A tryptophan on one of the target's β-strands is the most distinctive residue of this site, which also takes in neighboring strands, loops and a helix. The target is a putative enzyme related to lactoylglutathione lyase, from Micrococcales, and its partner is an 89-residue minibinder.

Target sequence: MLMERGRSTASIETRSALDASLRRYPSEDSISLQVRDLPASAAFYEKHLGFARQAGPPHAVVFDTTPAAFAVRAPLPGVDLDAVPQLGLGVGVWLHAPDAQGVHDALVADGVPITSAPVDGPFGRTFTFADPDGYQITLHSRA

Starting binder sequence: SNSLRLKILVQVDPSVVVDRDRLKSKLAEFGVTAEFGKSKDGMNMINVTKGDAKAKAYQLDPNSFDLKFESKEDFKALLDILLEVFLNL

Computed backbone of the complex, before any changes:
Amino acid sequence: MLMERGRSTASIETRSALDASLRRYPSEDSISLQVRDLPASAAFYEKHLGFARQAGPPHAVVFDTTPAAFAVRAPLPGVDLDAVPQLGLGVGVWLHAPDAQGVHDALVADGVPITSAPVDGPFGRTFTFADPDGYQITLHSRA
Amino acid sequence: SNSLRLKILVQVDPSVVVDRDRLKSKLAEFGVTAEFGKSKDGMNMINVTKGDAKAKAYQLDPNSFDLKFESKEDFKALLDILLEVFLNL
């Protein structure tokens, strides 16, 4: 049911890149990001966002989020993440962090790129950072 | 509990004008019913259903939608369909 290719030239490239980076296995109850260094990415999310691991397969680390799990995983066979101009384009992954400003300041202190500076809006204090592979993750303080 | 809340947003191609009839028709190809309305705060929104599964899409700007799911079962049933339709609209 999920289409992999067959759009306009610009749309085809954008959609193909998204399909390569954000593929969801039919058997998974999660949204999974394909990452270059699975142990490093898992450690990043644990350290900076306080994620608690759940049991999962050896090629993925699944985190305890609601309503569904967030995960990082080894790339699928045939996927070349370096061929994707912007990983995760078109899909925003947003996570609630009551102390978004505190998380922001800790990310800055560790040299993590901030791609959108903190602003206040309808979702509270909101900012976006790049994870180790360049996925843009947004934190917001108001549920 | 230390469970963090996950929210998924989706962007329709900026070159596409989001047409309600076309969106409704595309969703119907997957057995999804769309009802257009307004949130409590006056934001355009879409109630989507497929059988017992339900979700909401809040229109943040002309081409960006906040996809809200109340349960893991709703997420599992609807996320891939909503991404397929919105990303390829």

At the start, the binder's first strand and the loop before it form backbone hydrogen bonds with that tryptophan, W94, and with target T66, G90, G92 and H96. The binder's second helix lies against target R15, R24, D29 and nearby residues. Every structure and binding outcome here comes from computation rather than experiment. Each design is built from and compared with the working design, the best sequence up to that point.

## Design 1: L6Q

L6Q, when placed in the starting binder, shifts predicted binding unfavorably. Binder L6, on the first strand, rests against target L95. Glutamine keeps the backbone bond to target T66 but trades the L95 contact for a hydrogen bond to the backbone of target A68. The polar bond probably does not repay the lost hydrophobic packing, and leucine stays.

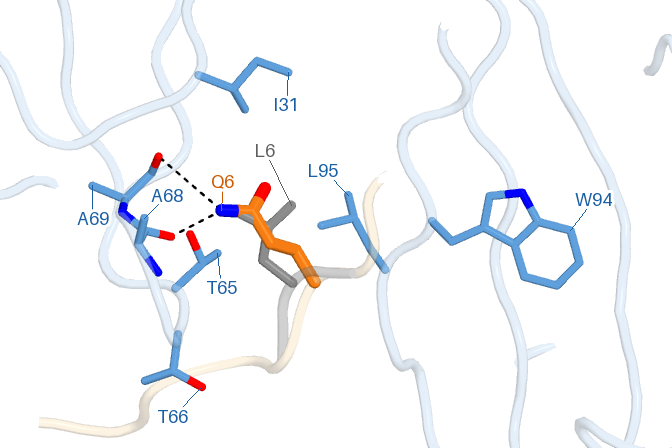
L6Q is shown near target I31, T66, A68 and L95, with the old side chain gray, the new one orange and target residues blue. The close-ups each come from a single predicted structure, whose polar contacts are dashed; the description keeps to bonds found in a majority of the models.

## Design 2: D13S

With D13S, the binder is predicted to bind far less tightly. Binder D13, in the loop after the first strand, only grazes target S11 and R15, and serine makes no lasting contact. Binder Q11 and L87 lose their packing on target G90 and R15, respectively, although new contacts include a salt bridge from binder E84 to R15. These changes do not readily explain so large a drop, and the swap is discarded.

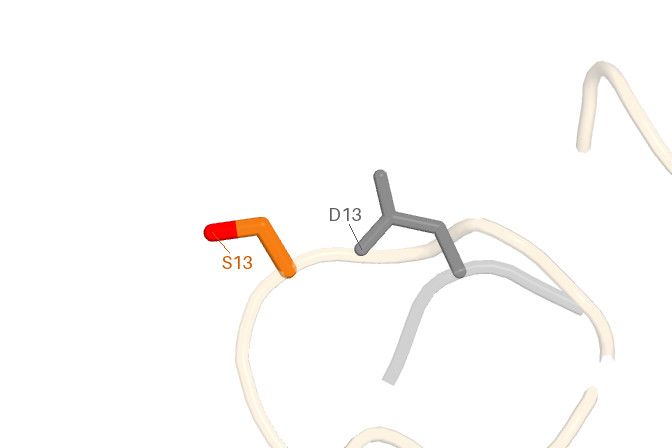
D13S is shown with the old binder laid onto the new pose and no target residue near enough to draw.

## Design 3: L87E

Set against the working design, the L87E variant has far inferior computed binding. Binder L87, near the end of the second helix, nestles among target R15, L18, G90 and V91. Glutamate keeps only the packing on R15, loses a backbone hydrogen bond to it and forms no salt bridge in return. A carboxylate likely suits the nonpolar surface around V91 poorly, and leucine is retained.

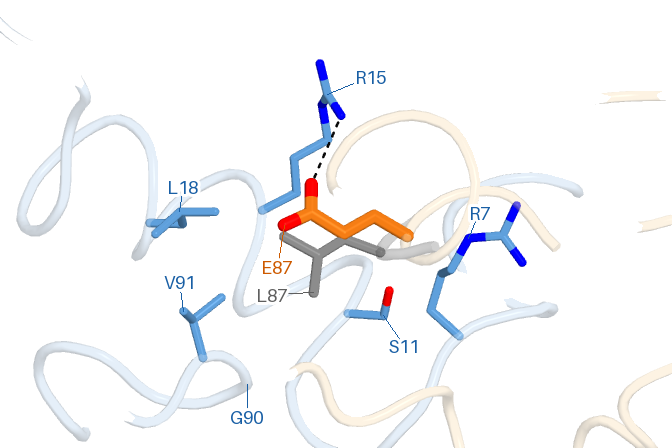
L87E is shown among target R15, L18, G90 and V91.

## Design 4: D13F

Introducing D13F sharply lowers predicted affinity. Phenylalanine reaches target G90 and V91, and the binder shifts its pose. The strand pairing slips: binder L9 now bonds with target W94, and binder Q11 with target G92, while the backbone bonds to target T66 and H96 disappear. Since both a small polar residue and a large aromatic one do badly here, the aspartate may help set the loop's shape or supply useful charge near target R15. It stays in place.

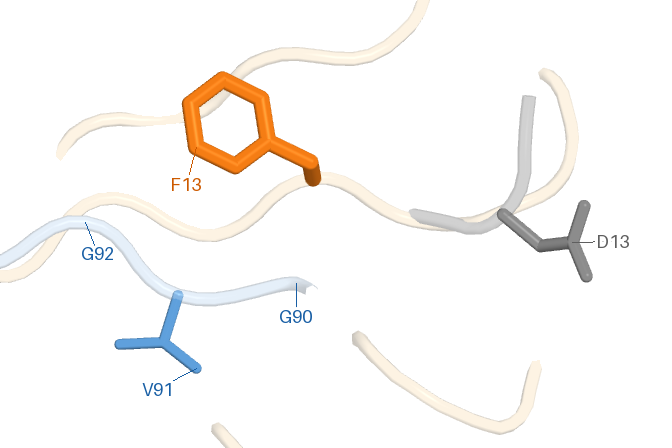
D13F is shown beside target G90, V91 and G92, with the old binder laid onto the new pose.

## Design 5: Q11M

Q11M leaves modelled binding about where it was. On the binder's first strand, methionine reproduces both the backbone bond and the packing that glutamine makes with target G90. The side-chain amide therefore seems dispensable. Binder E84 also comes close to the like-charged target D19, and the swap is not carried forward.

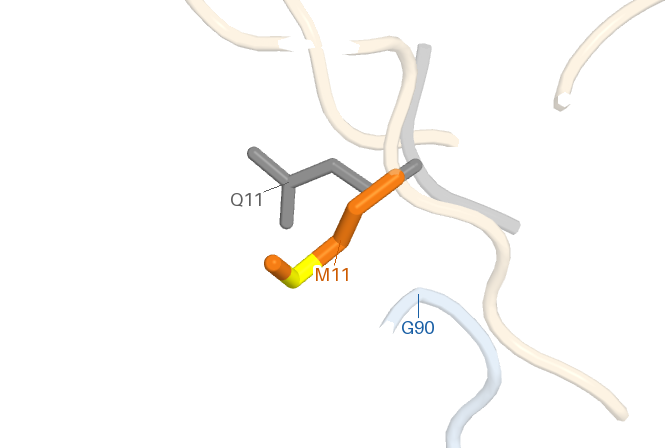
Q11M is shown next to target G90.

## Design 6: S71T

With S71T, the binder is expected to bind more tightly. Serine and threonine at this binder loop position both merely brush target P67, and the added packing lies elsewhere, between binder S3 and target D64. The branched threonine may steady the loop leading into the second helix, but the local contacts do not explain the gain. S71T joins the working design.

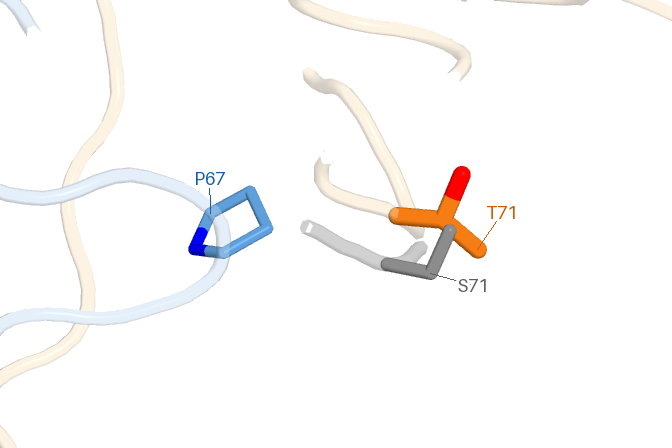
S71T is shown next to target P67.

## Design 7: L6R

The L6R variant is compared with the new working design, and its predicted binding is far inferior. Leucine packs against target L95, whereas the arginine variant cannot be placed reliably on the target, so its contacts are unknown. Together with L6Q, this suggests that the position needs a hydrophobic side chain and accommodates a long, charged one especially badly. The swap is dropped.

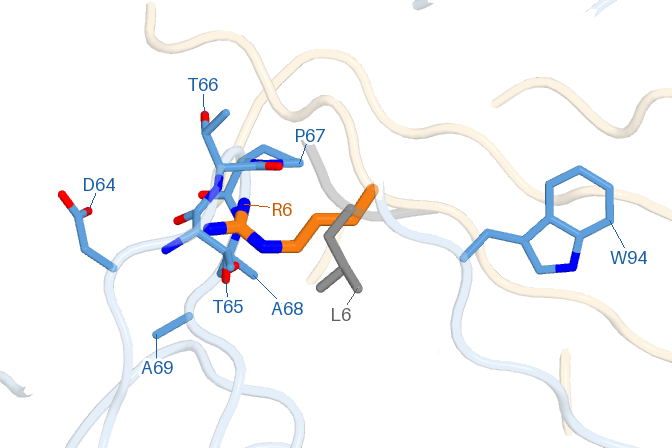
L6R is shown laid onto the earlier design's pose, near target T66, A68, A69 and W94.

## Design 8: S3G and L4A

Introducing S3G and L4A together raises predicted affinity. Both trim the loop before the binder's first strand. Glycine gives up serine's hydrogen bond to target D64 and most of its contact with D64 and T65. Alanine loses leucine's packing on target F51 but keeps the backbone bond to target T66. A smaller, more flexible segment may settle its backbone more easily against the target loop, though neither swap can be credited alone. Both are carried forward.

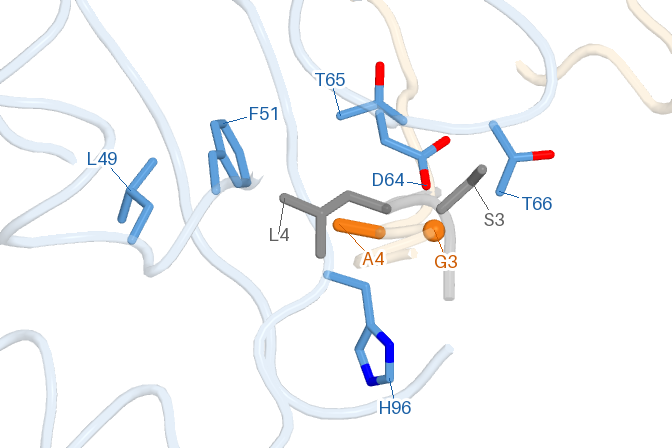
S3G and L4A are shown near target F51, D64, T65 and T66.

## Design 9: D66V

D66V, when placed in the working design, shifts computed binding favorably. Aspartate on the binder's fifth strand hardly reaches target W94 and F123, while valine packs against both. Covering these aromatic rings with a nonpolar side chain, and removing a charge beside them, plausibly accounts for the gain. The side chain of binder K7 also moves from target W94 and H140 to F123, and binder D41 meets target P122. The working design takes on D66V.

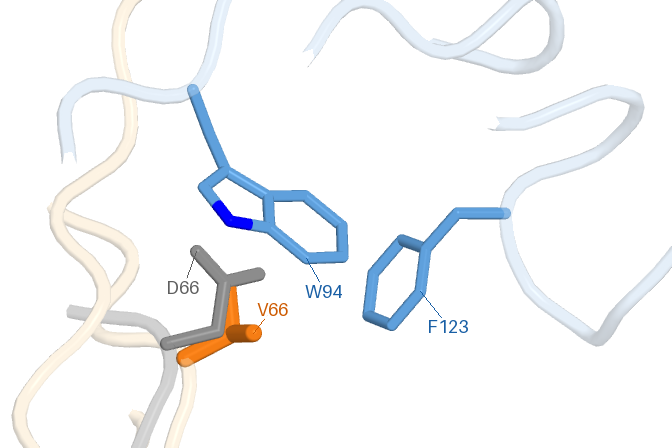
D66V is shown with target W94 and F123.

## Design 10: V10T and N88M

With V10T and N88M, the binder is predicted to bind about as tightly. Position 10 on the first strand has only glancing contact with target G90 either way. At the end of the second helix, methionine leans on target R15 where asparagine leaned on target M1, apparently an even exchange. Neither swap is kept.

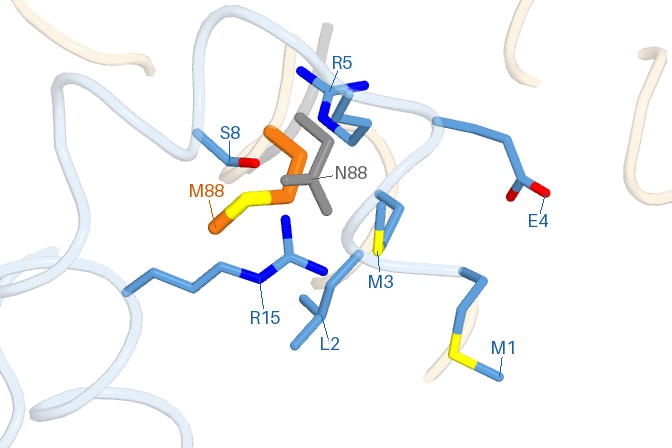
N88M is shown near target M1, L2, S8 and R15.

## Design 11: R5K

Set against the working design, the R5K variant is essentially indistinguishable in modelled binding. Lysine in this binder loop preserves the positive charge and the backbone bond to target H96 but loses arginine's packing on target T66. That packing seems to contribute little, and the working design is unchanged.

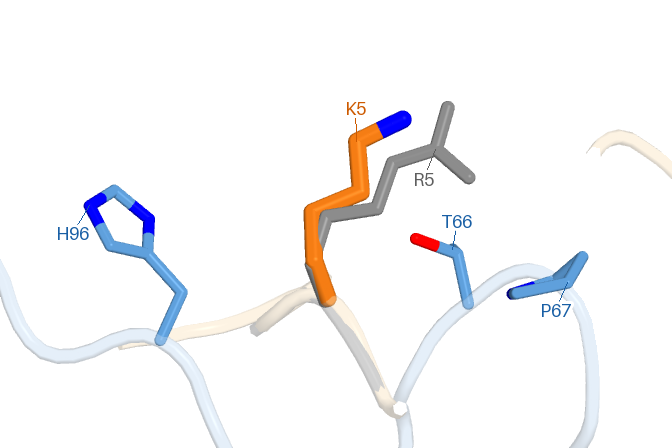
R5K is shown with target T66, P67 and H96.

## Design 12: A4I

Introducing A4I keeps predicted affinity roughly level. Isoleucine retains alanine's backbone bond to target T66, adds one to target D64 and packs against target F51 and L95. Binder G3, however, loses its own backbone bond to D64. The loop appears to redistribute its contacts without net benefit from the extra bulk, and alanine stays.

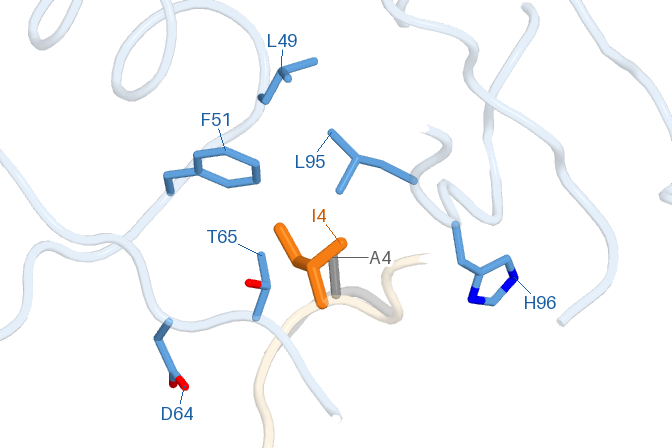
A4I is shown among target L49, F51, D64 and L95.

## Design 13: F75V

F75V leaves computed binding about where it was. On the binder's second helix, phenylalanine covers target D29, S30 and A68, whereas valine touches target I31 and A68. Binder L79 also reaches I31, and binder L6 reaches target F70. This hydrophobic repacking may make up for the missing ring, but the swap is not adopted.

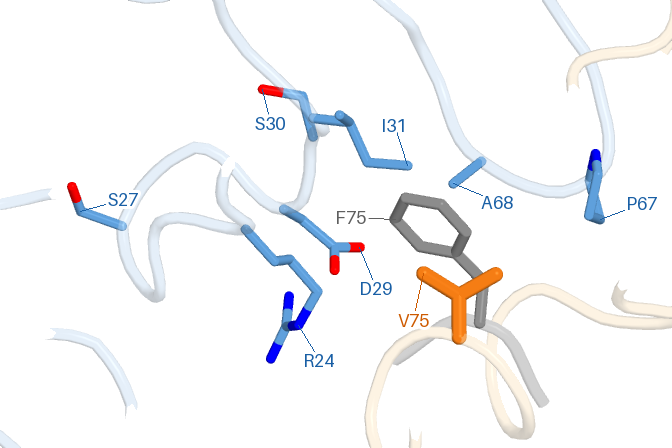
F75V is shown near target D29, S30, I31 and A68.

## Design 14: Q11I

With Q11I, the binder is expected to bind about as tightly as before. Like glutamine and methionine, isoleucine rests on target G90 and keeps the backbone bond to it. The similar results for these different side chains suggest that the main chain does the work here. Glutamine remains.

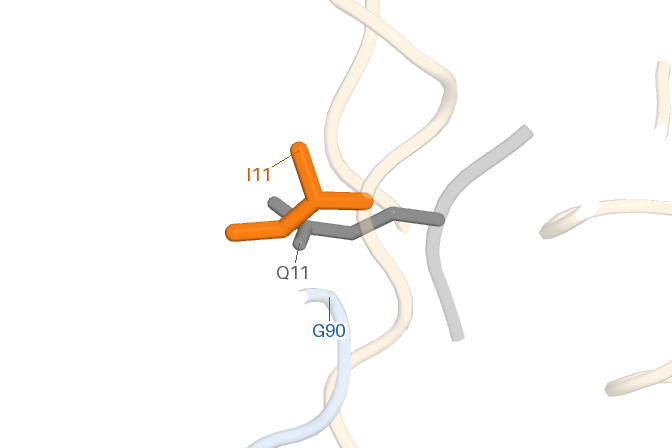
Q11I is shown beside target G90.

## Design 15: R22Y

The R22Y variant is compared with the working design, and its predicted binding is much the same. Neither arginine nor tyrosine at this position on the binder's first helix holds a contact with the target, which probably explains why exchanging a charge for a ring matters so little. The swap is set aside.

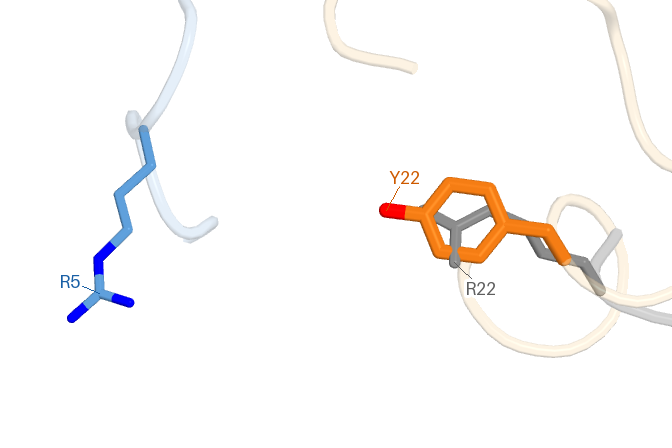
R22Y is shown with target R5.

## Design 16: E84L and L87K

Introducing E84L and L87K into the second helix roughly maintains predicted affinity. Binder E84 has no stable partner, but leucine there lies against target T14 and R15. Lysine at 87 gives up packing on target R15 and G90, keeps target V91 and hydrogen-bonds to the backbone of target L89. Binder D80 also gains a salt bridge to target R24. Unlike glutamate, lysine may have enough hydrocarbon chain to stand in for leucine, or E84L may mask a loss. Neither swap is carried forward.

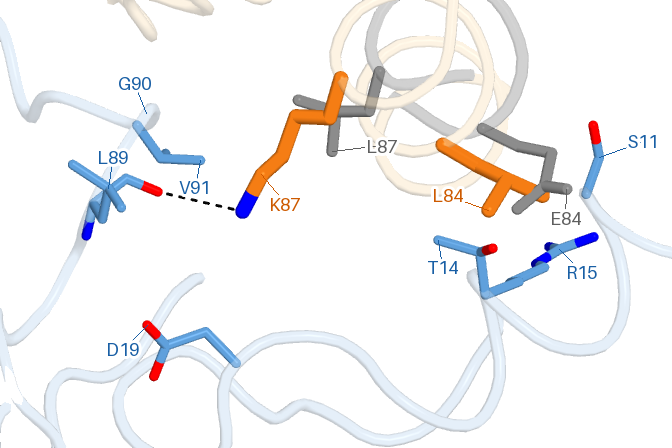
E84L and L87K are shown near target T14, R15, L89 and V91.

## Design 17: A4S and T71K

A4S and T71K, when placed in the working design, leave modelled binding about level. Serine keeps alanine's backbone bond to target T66, and lysine skims target P67 as threonine does. Binder F75 gains contact with target I31. Both loop positions seem to tolerate these polar side chains, at least in combination, and the working design stands.

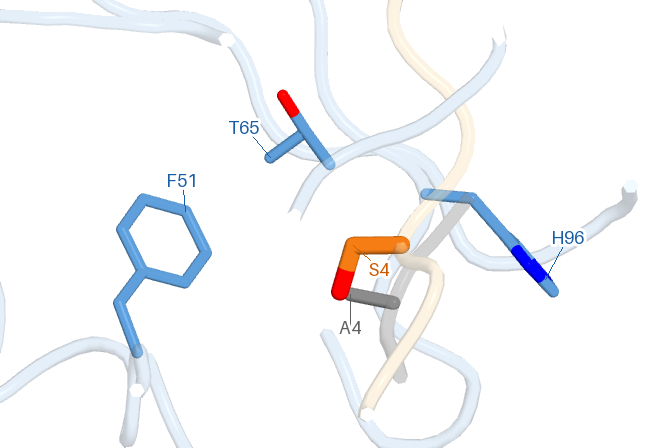
A4S is shown with target F51, T65 and H96.

## Design 18: R5F

With R5F, the binder is predicted to bind about as tightly. Phenylalanine matches arginine's packing on target T66 and its backbone bond to target H96. Taken with R5K, this implies that the backbone bond matters more than the side chain's charge or shape. Arginine is retained.

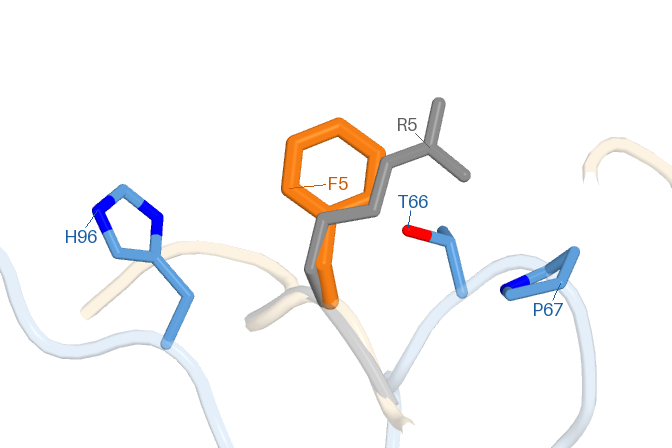
R5F is shown beside target T66, P67 and H96.

## The best design and what the target favors

The best design overall is design 9, which carries S3G, L4A, D66V and S71T. Its predicted binding is far better than that of the start, and its interface is modelled with confidence.

Final binder sequence: SNGARLKILVQVDPSVVVDRDRLKSKLAEFGVTAEFGKSKDGMNMINVTKGDAKAKAYQLDPNSFVLKFETKEDFKALLDILLEVFLNL

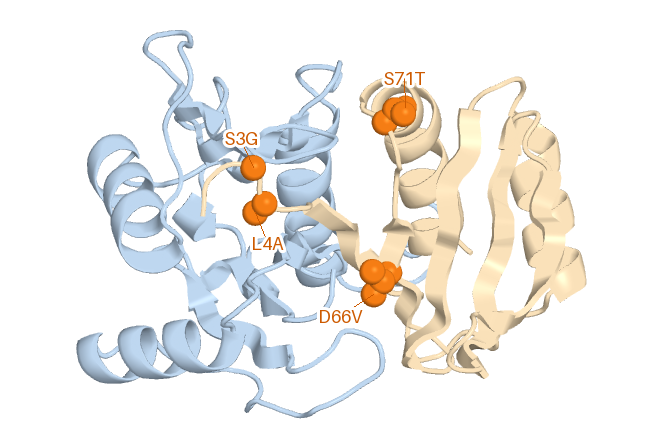
The whole final complex is shown with the target pale blue, the binder pale orange and the side chains that differ from the start as orange spheres.

The predictions favor a binder whose backbone pairs with the target, through positions 3, 4 and 6 to target D64 and T66, and through positions 5, 7, 9 and 11 to target H96, W94, G92 and G90. Side chains can vary at binder positions 4, 5 and 11. Glycine and alanine are favored as a pair at 3 and 4 over the starting residues, as is threonine over serine at 71.

Around this pairing, the predictions favor nonpolar packing. Binder L6 sits against target I31, A68 and L95, and binder L87 against target V91. Binder V66 joins M43, Y58 and L60 over the aromatic patch of target W94 and F123, and binder position 75 accepts phenylalanine or valine. The changes to avoid are a polar or charged side chain at binder position 6, an acidic one at 66 or 87, and replacement of binder D13, which matters to predicted binding despite its scant contact with the target.